# Mutating a minibinder against an Actinomycetospora response regulator

The target is the response regulator receiver and ANTAR domain protein from Actinomycetospora.

Target sequence: MVFAEDGARLREFLTTGRRFASAEDVDEVLQLILTAAVDTSPGTDLAGVLLLEGRGRIVSPATTDEVVNELDQVQAEHNEGPCVESIYDDEMVLVQDFSERLDDWPHFAKRALDLDVHGSLSFQLYSEGSRAGSLNLFSRRPHAFGEEDRILGALFANQAGLALRGAQRAAQLDRAVASRDVIGTAKGILMERFGVDDDEAFQRLVRSSQETNIKLVDVARWLVGEQSGKRTANG

Starting binder: SELEERAKRVERAFEVLVIVFPLIVAAIEFYDEYDPDDPLYPRLLIKSIREFVEAMALVIRKAEEVREEAEDQ

Every structure and binding outcome here comes from computation rather than experiment.

Trial 1. Y41G removes a helix 2 tyrosine that rests against target L162 and R165. Versus the current lead, the starting binder, Y41G is predicted to bind about equally well and is not kept. Glycine makes no steady contact, and binder D35 loses its salt bridge to target R169. Binder F30 and L58 gain contacts with target R18 and E147, which may compensate.

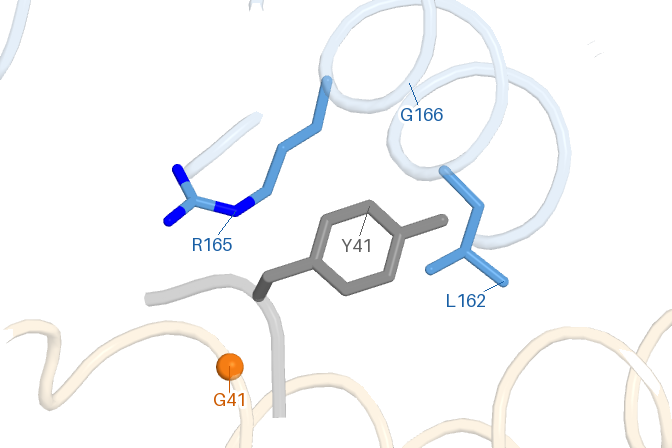
Y41G beside target L162, R165 and G166, with the old side chain gray, the new one orange and target residues blue. In every panel, a dashed line is a polar contact in that particular model; the discussion ignores those that don't recur across predictions.

Trial 2. A55F enlarges a helix 2 alanine that grazes target I151, L152 and L155. This variant's predicted binding is weaker than the current lead's, so alanine stays. No reliable bound structure emerges, but the ring may be too bulky for the space.

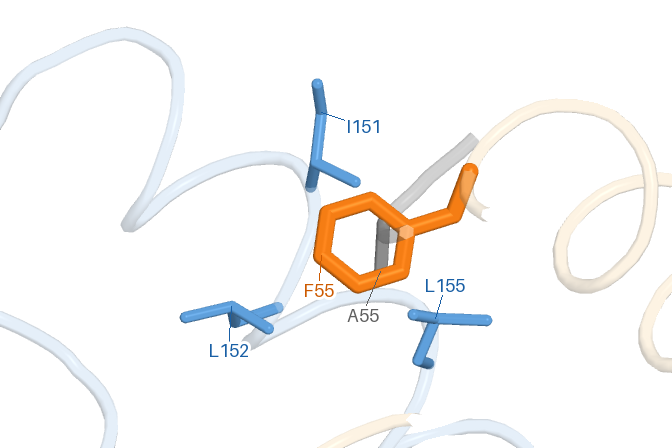
A55F beside target I151, L152 and L155.

Trial 3. S48N replaces a helix 2 serine that hydrogen-bonds to target Q159. With S48N, the binder ends up binding far worse in the prediction, and the mutation is dropped. Its placement on the target is uncertain. Asparagine can also hydrogen-bond, but its larger amide may not fit where the hydroxyl does.

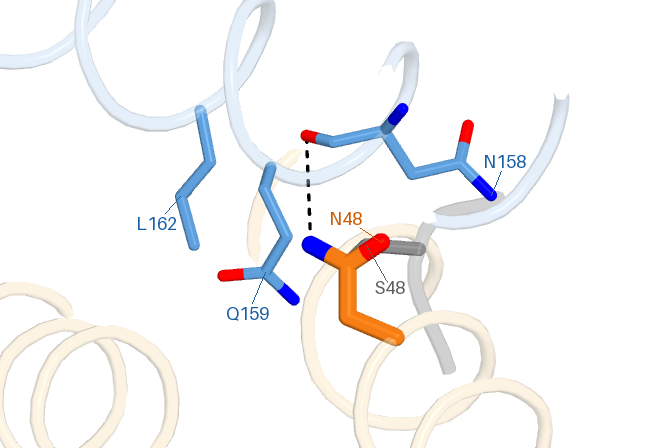
S48N near target N158, Q159 and L162.

Trial 4. E54F swaps a helix 2 glutamate, in glancing contact with target I151, for an aromatic ring. Predicted affinity is roughly retained, and the current lead stands. Phenylalanine also only brushes I151, suggesting that this position is too peripheral for extra hydrophobic surface to help.

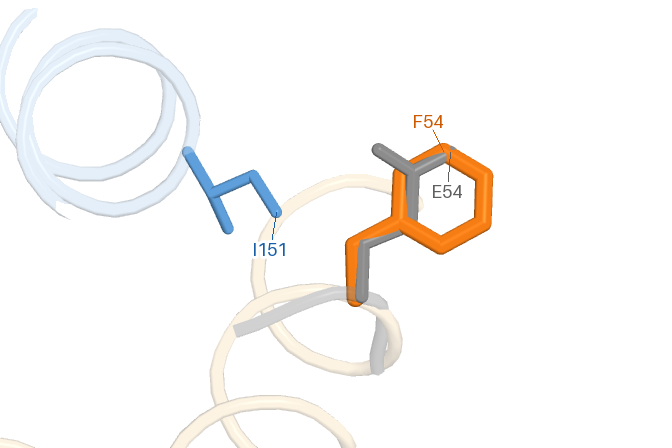
E54F next to target I151.

Trial 5. R12H changes a helix 1 arginine that hydrogen-bonds to the backbone of target D39. Versus the current lead, R12H is predicted to bind far worse and is discarded. Its contacts cannot be assigned with confidence, though histidine is plausibly too short to reach that backbone.

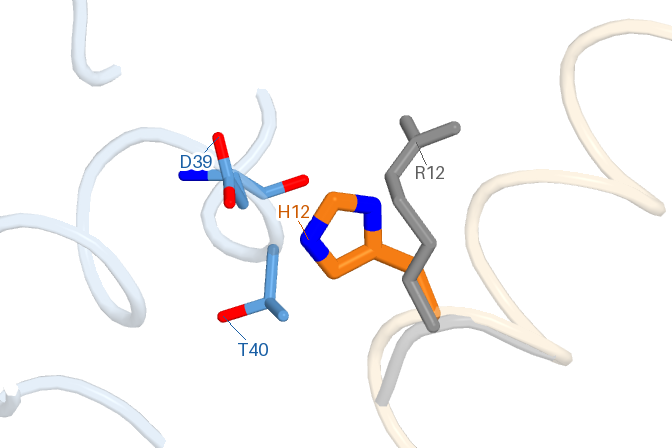
R12H, overlaid on the earlier design's pose, with target D39 and T40.

Trial 6. R9K keeps the positive charge of a helix 1 arginine lying against target T40 and P42. The variant's computed binding is weaker than the current lead's, so arginine stays. Lysine only skims target D39 and P42, and binder R12 loses its hydrogen bond to D39. Arginine's broad, flat tip may seat this end of the helix in a way that charge alone cannot.

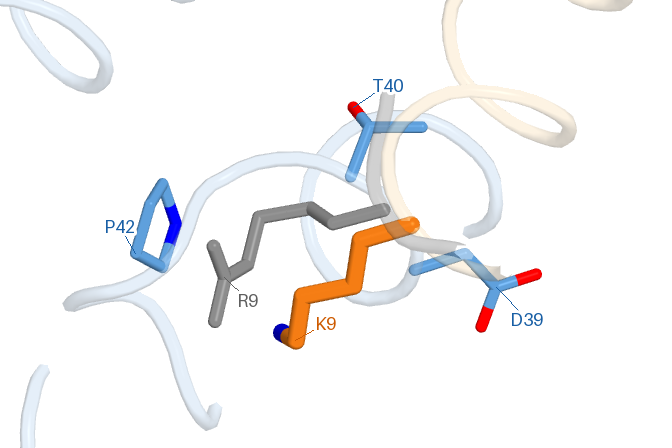
R9K among target D39, T40 and P42.

Trial 7. R61V replaces a helix 2 arginine that forms a salt bridge with target E147. As for predicted binding, the binder ends up far worse off, and R61V is dropped. There is no trustworthy pose to inspect, but a short, neutral valine cannot pair with glutamate, which likely contributes.

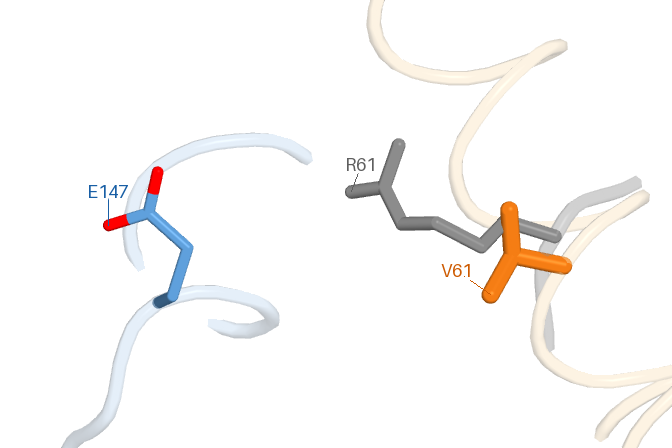
R61V alongside target E147.

Trial 8. F30T shrinks a helix 1 phenylalanine that sits against target A21 and G166. Modelled affinity holds about level, leaving the current lead unchanged. Threonine has no lasting target contact, and binder L45 comes away from target L162. The ring's packing apparently adds little.

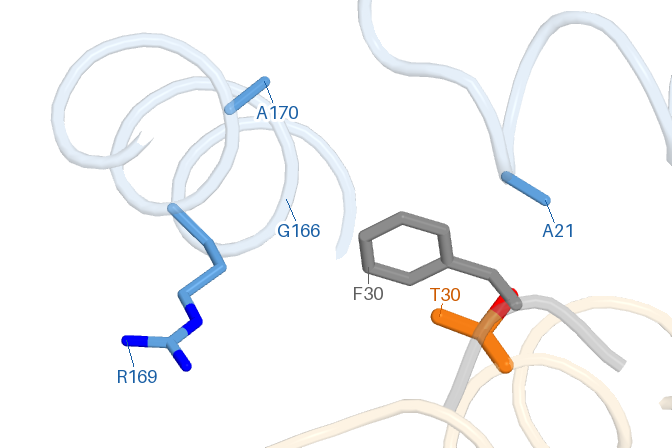
F30T with target A21, G166, R169 and A170.

Trial 9. K47Y alters a helix 2 lysine that makes a salt bridge with target E91 and leans on target N158. Against the current lead, K47Y is expected to bind far worse and is set aside. The bound arrangement is unresolved, so the lost charge and the rigid ring's bulk both remain possible causes.

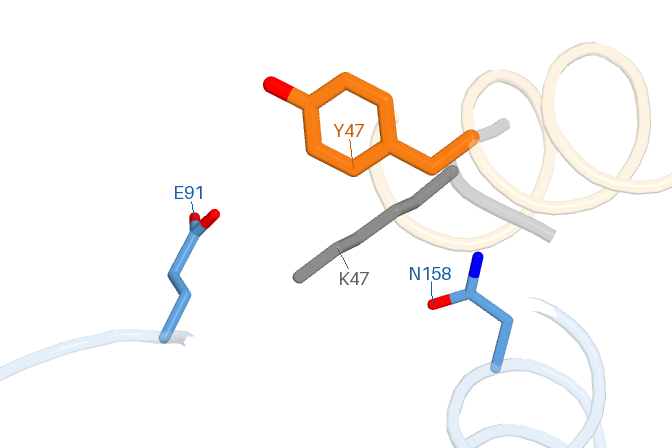
K47Y near target E91 and N158.

Trial 10. D35A trims a loop aspartate that touches target R169 and forms a salt bridge with it. This variant's predicted binding is far stronger than the current lead's, and it takes over. Alanine only grazes R169, while binder L23 gains contact with target F13 and binder E15 nears the like-charged target D6. These contacts do not readily explain so large a gain. Removing one charge from an acidic loop might let it settle more comfortably.

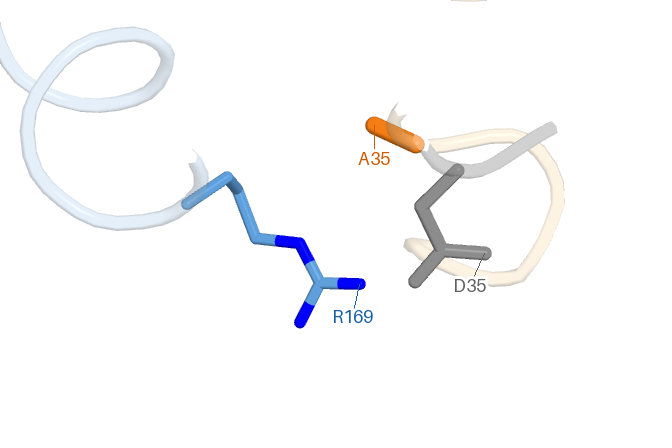
D35A beside target R169.

Trial 11. V16L lengthens a helix 1 valine nestled against target A36, T40 and F156. With V16L, predicted binding ends up about as before, so only D35A carries forward. Of those three partners, leucine keeps just F156. Binder L23 shifts from target F13 to F20, perhaps compensating. Binder K47 also loses its salt bridge to target E91, suggesting that this bridge alone does not explain the K47Y result.

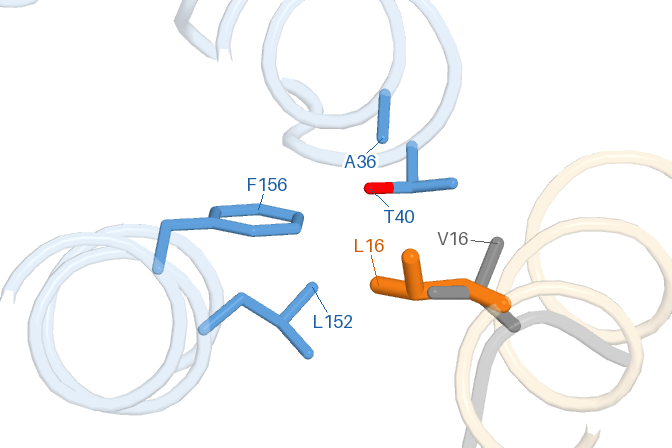
V16L among target A36, T40, L152 and F156.

Trial 12. D38Y replaces a loop aspartate that forms salt bridges with target R165 and R169. Predicted affinity is greatly diminished versus the current lead, so aspartate stays. Tyrosine lies against R165 and hydrogen-bonds to it, but both bridges disappear, as does the contact between binder L40 and target Y126. A neutral ring seems a poor substitute for a negative charge beside two arginines.

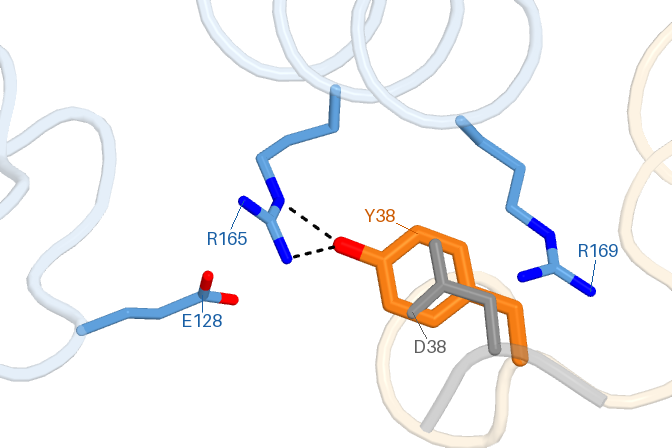
D38Y with target E128, R165 and R169.

Trial 13. A35M extends the loop alanine that lightly touches target R169. Versus the current lead, A35M is predicted to bind about equally well and is not adopted. Methionine makes fuller contact with R169, while binder F30 loses its contact with that arginine. Since small and large neutral residues perform alike, the earlier gain probably comes from removing aspartate.

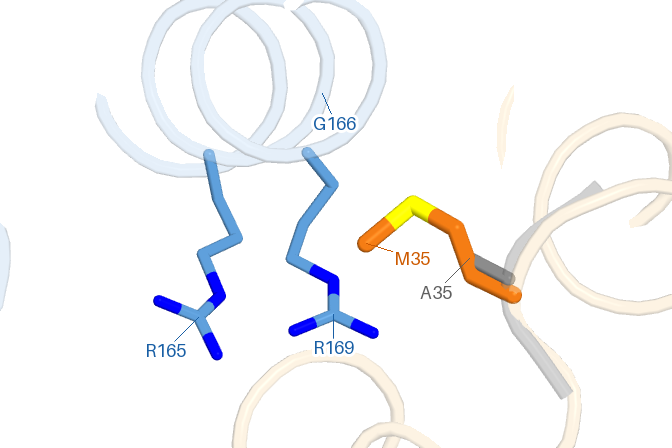
A35M near target R165, G166 and R169.

Trial 14. A55E puts a charge on helix 2 where alanine brushes target I151, L152 and L155. The variant's modelled binding is far weaker than the current lead's, and it is rejected. No dependable structure shows why. Taken with A55F, the result suggests limited room, with an added cost for burying a charge among hydrophobic residues.

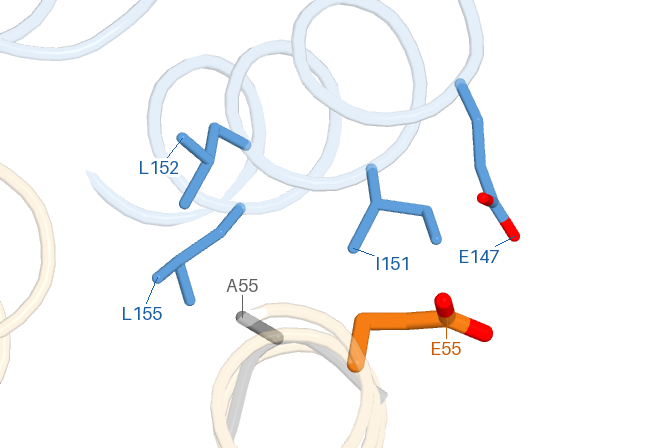
A55E, overlaid on the earlier design's pose, with target E147, I151, L152 and L155.

Trial 15. A27V adds two methyl groups to a helix 1 alanine resting on target L162. With A27V, the binder ends up with far worse predicted binding, so alanine remains. Valine reaches target F20 as well as L162, but binder Y41 loses L162 and several helix 1 contacts rearrange. The branched side chain may nudge the helices out of their preferred fit.

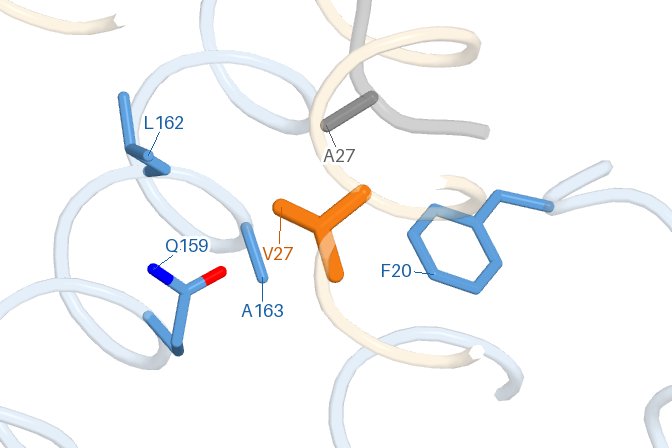
A27V among target F20, Q159, L162 and A163.

Trial 16. E51S shortens a helix 2 glutamate that lies against target A154 and L155. Predicted affinity improves over the current lead, and the mutation is kept. Serine holds both contacts and adds a hydrogen bond to target N158. Binder S48 now hydrogen-bonds to the backbone of N158, and binder A55 settles onto L155. A small, uncharged polar group probably lets the helix sit more snugly.

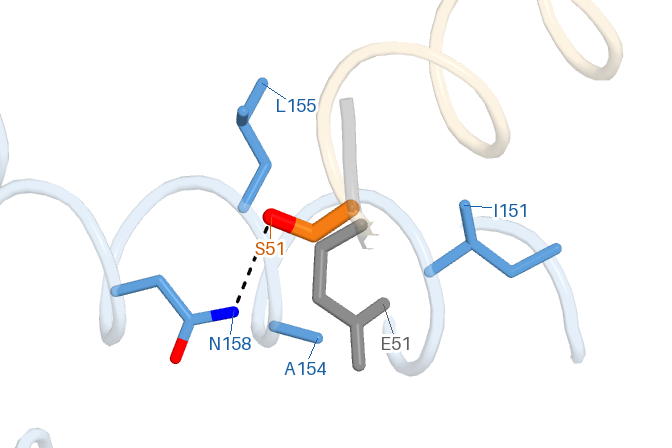
E51S with target I151, A154, L155 and N158.

The best design overall is D35A+E51S, which has a confidently modelled interface and is predicted to bind far better than the start.

Final binder: SELEERAKRVERAFEVLVIVFPLIVAAIEFYDEYAPDDPLYPRLLIKSIRSFVEAMALVIRKAEEVREEAEDQ

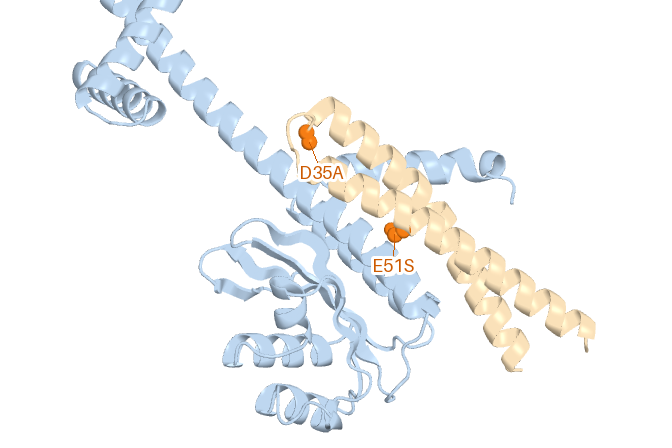
The final complex, with the target pale blue, the binder pale orange and the D35A+E51S side chains as orange spheres.

So what does this target want? The predictions favor a nonpolar face over target F13, L155, F156 and L162, supplied by binder residues such as V16, I19, L44 and F52, with specific polar anchors around it. Those anchors are binder R9 and R12 by target D39, T40 and P42, binder R61 opposite target E147, and binder D38 opposite target R165. Lysine is also strongly preferred to tyrosine at binder position 47.

Where the helices meet, the predictions favor small binder side chains: alanine at 27 and 55, and hydrogen-bonding serine at 48 and 51. Loop position 35 does better with a neutral residue, even at the price of a salt bridge, while positions 16, 30, 41 and 54 each tolerate the one substitution tried. The changes to avoid are replacing the charged anchors and adding bulk or charge at the small, closely packed positions.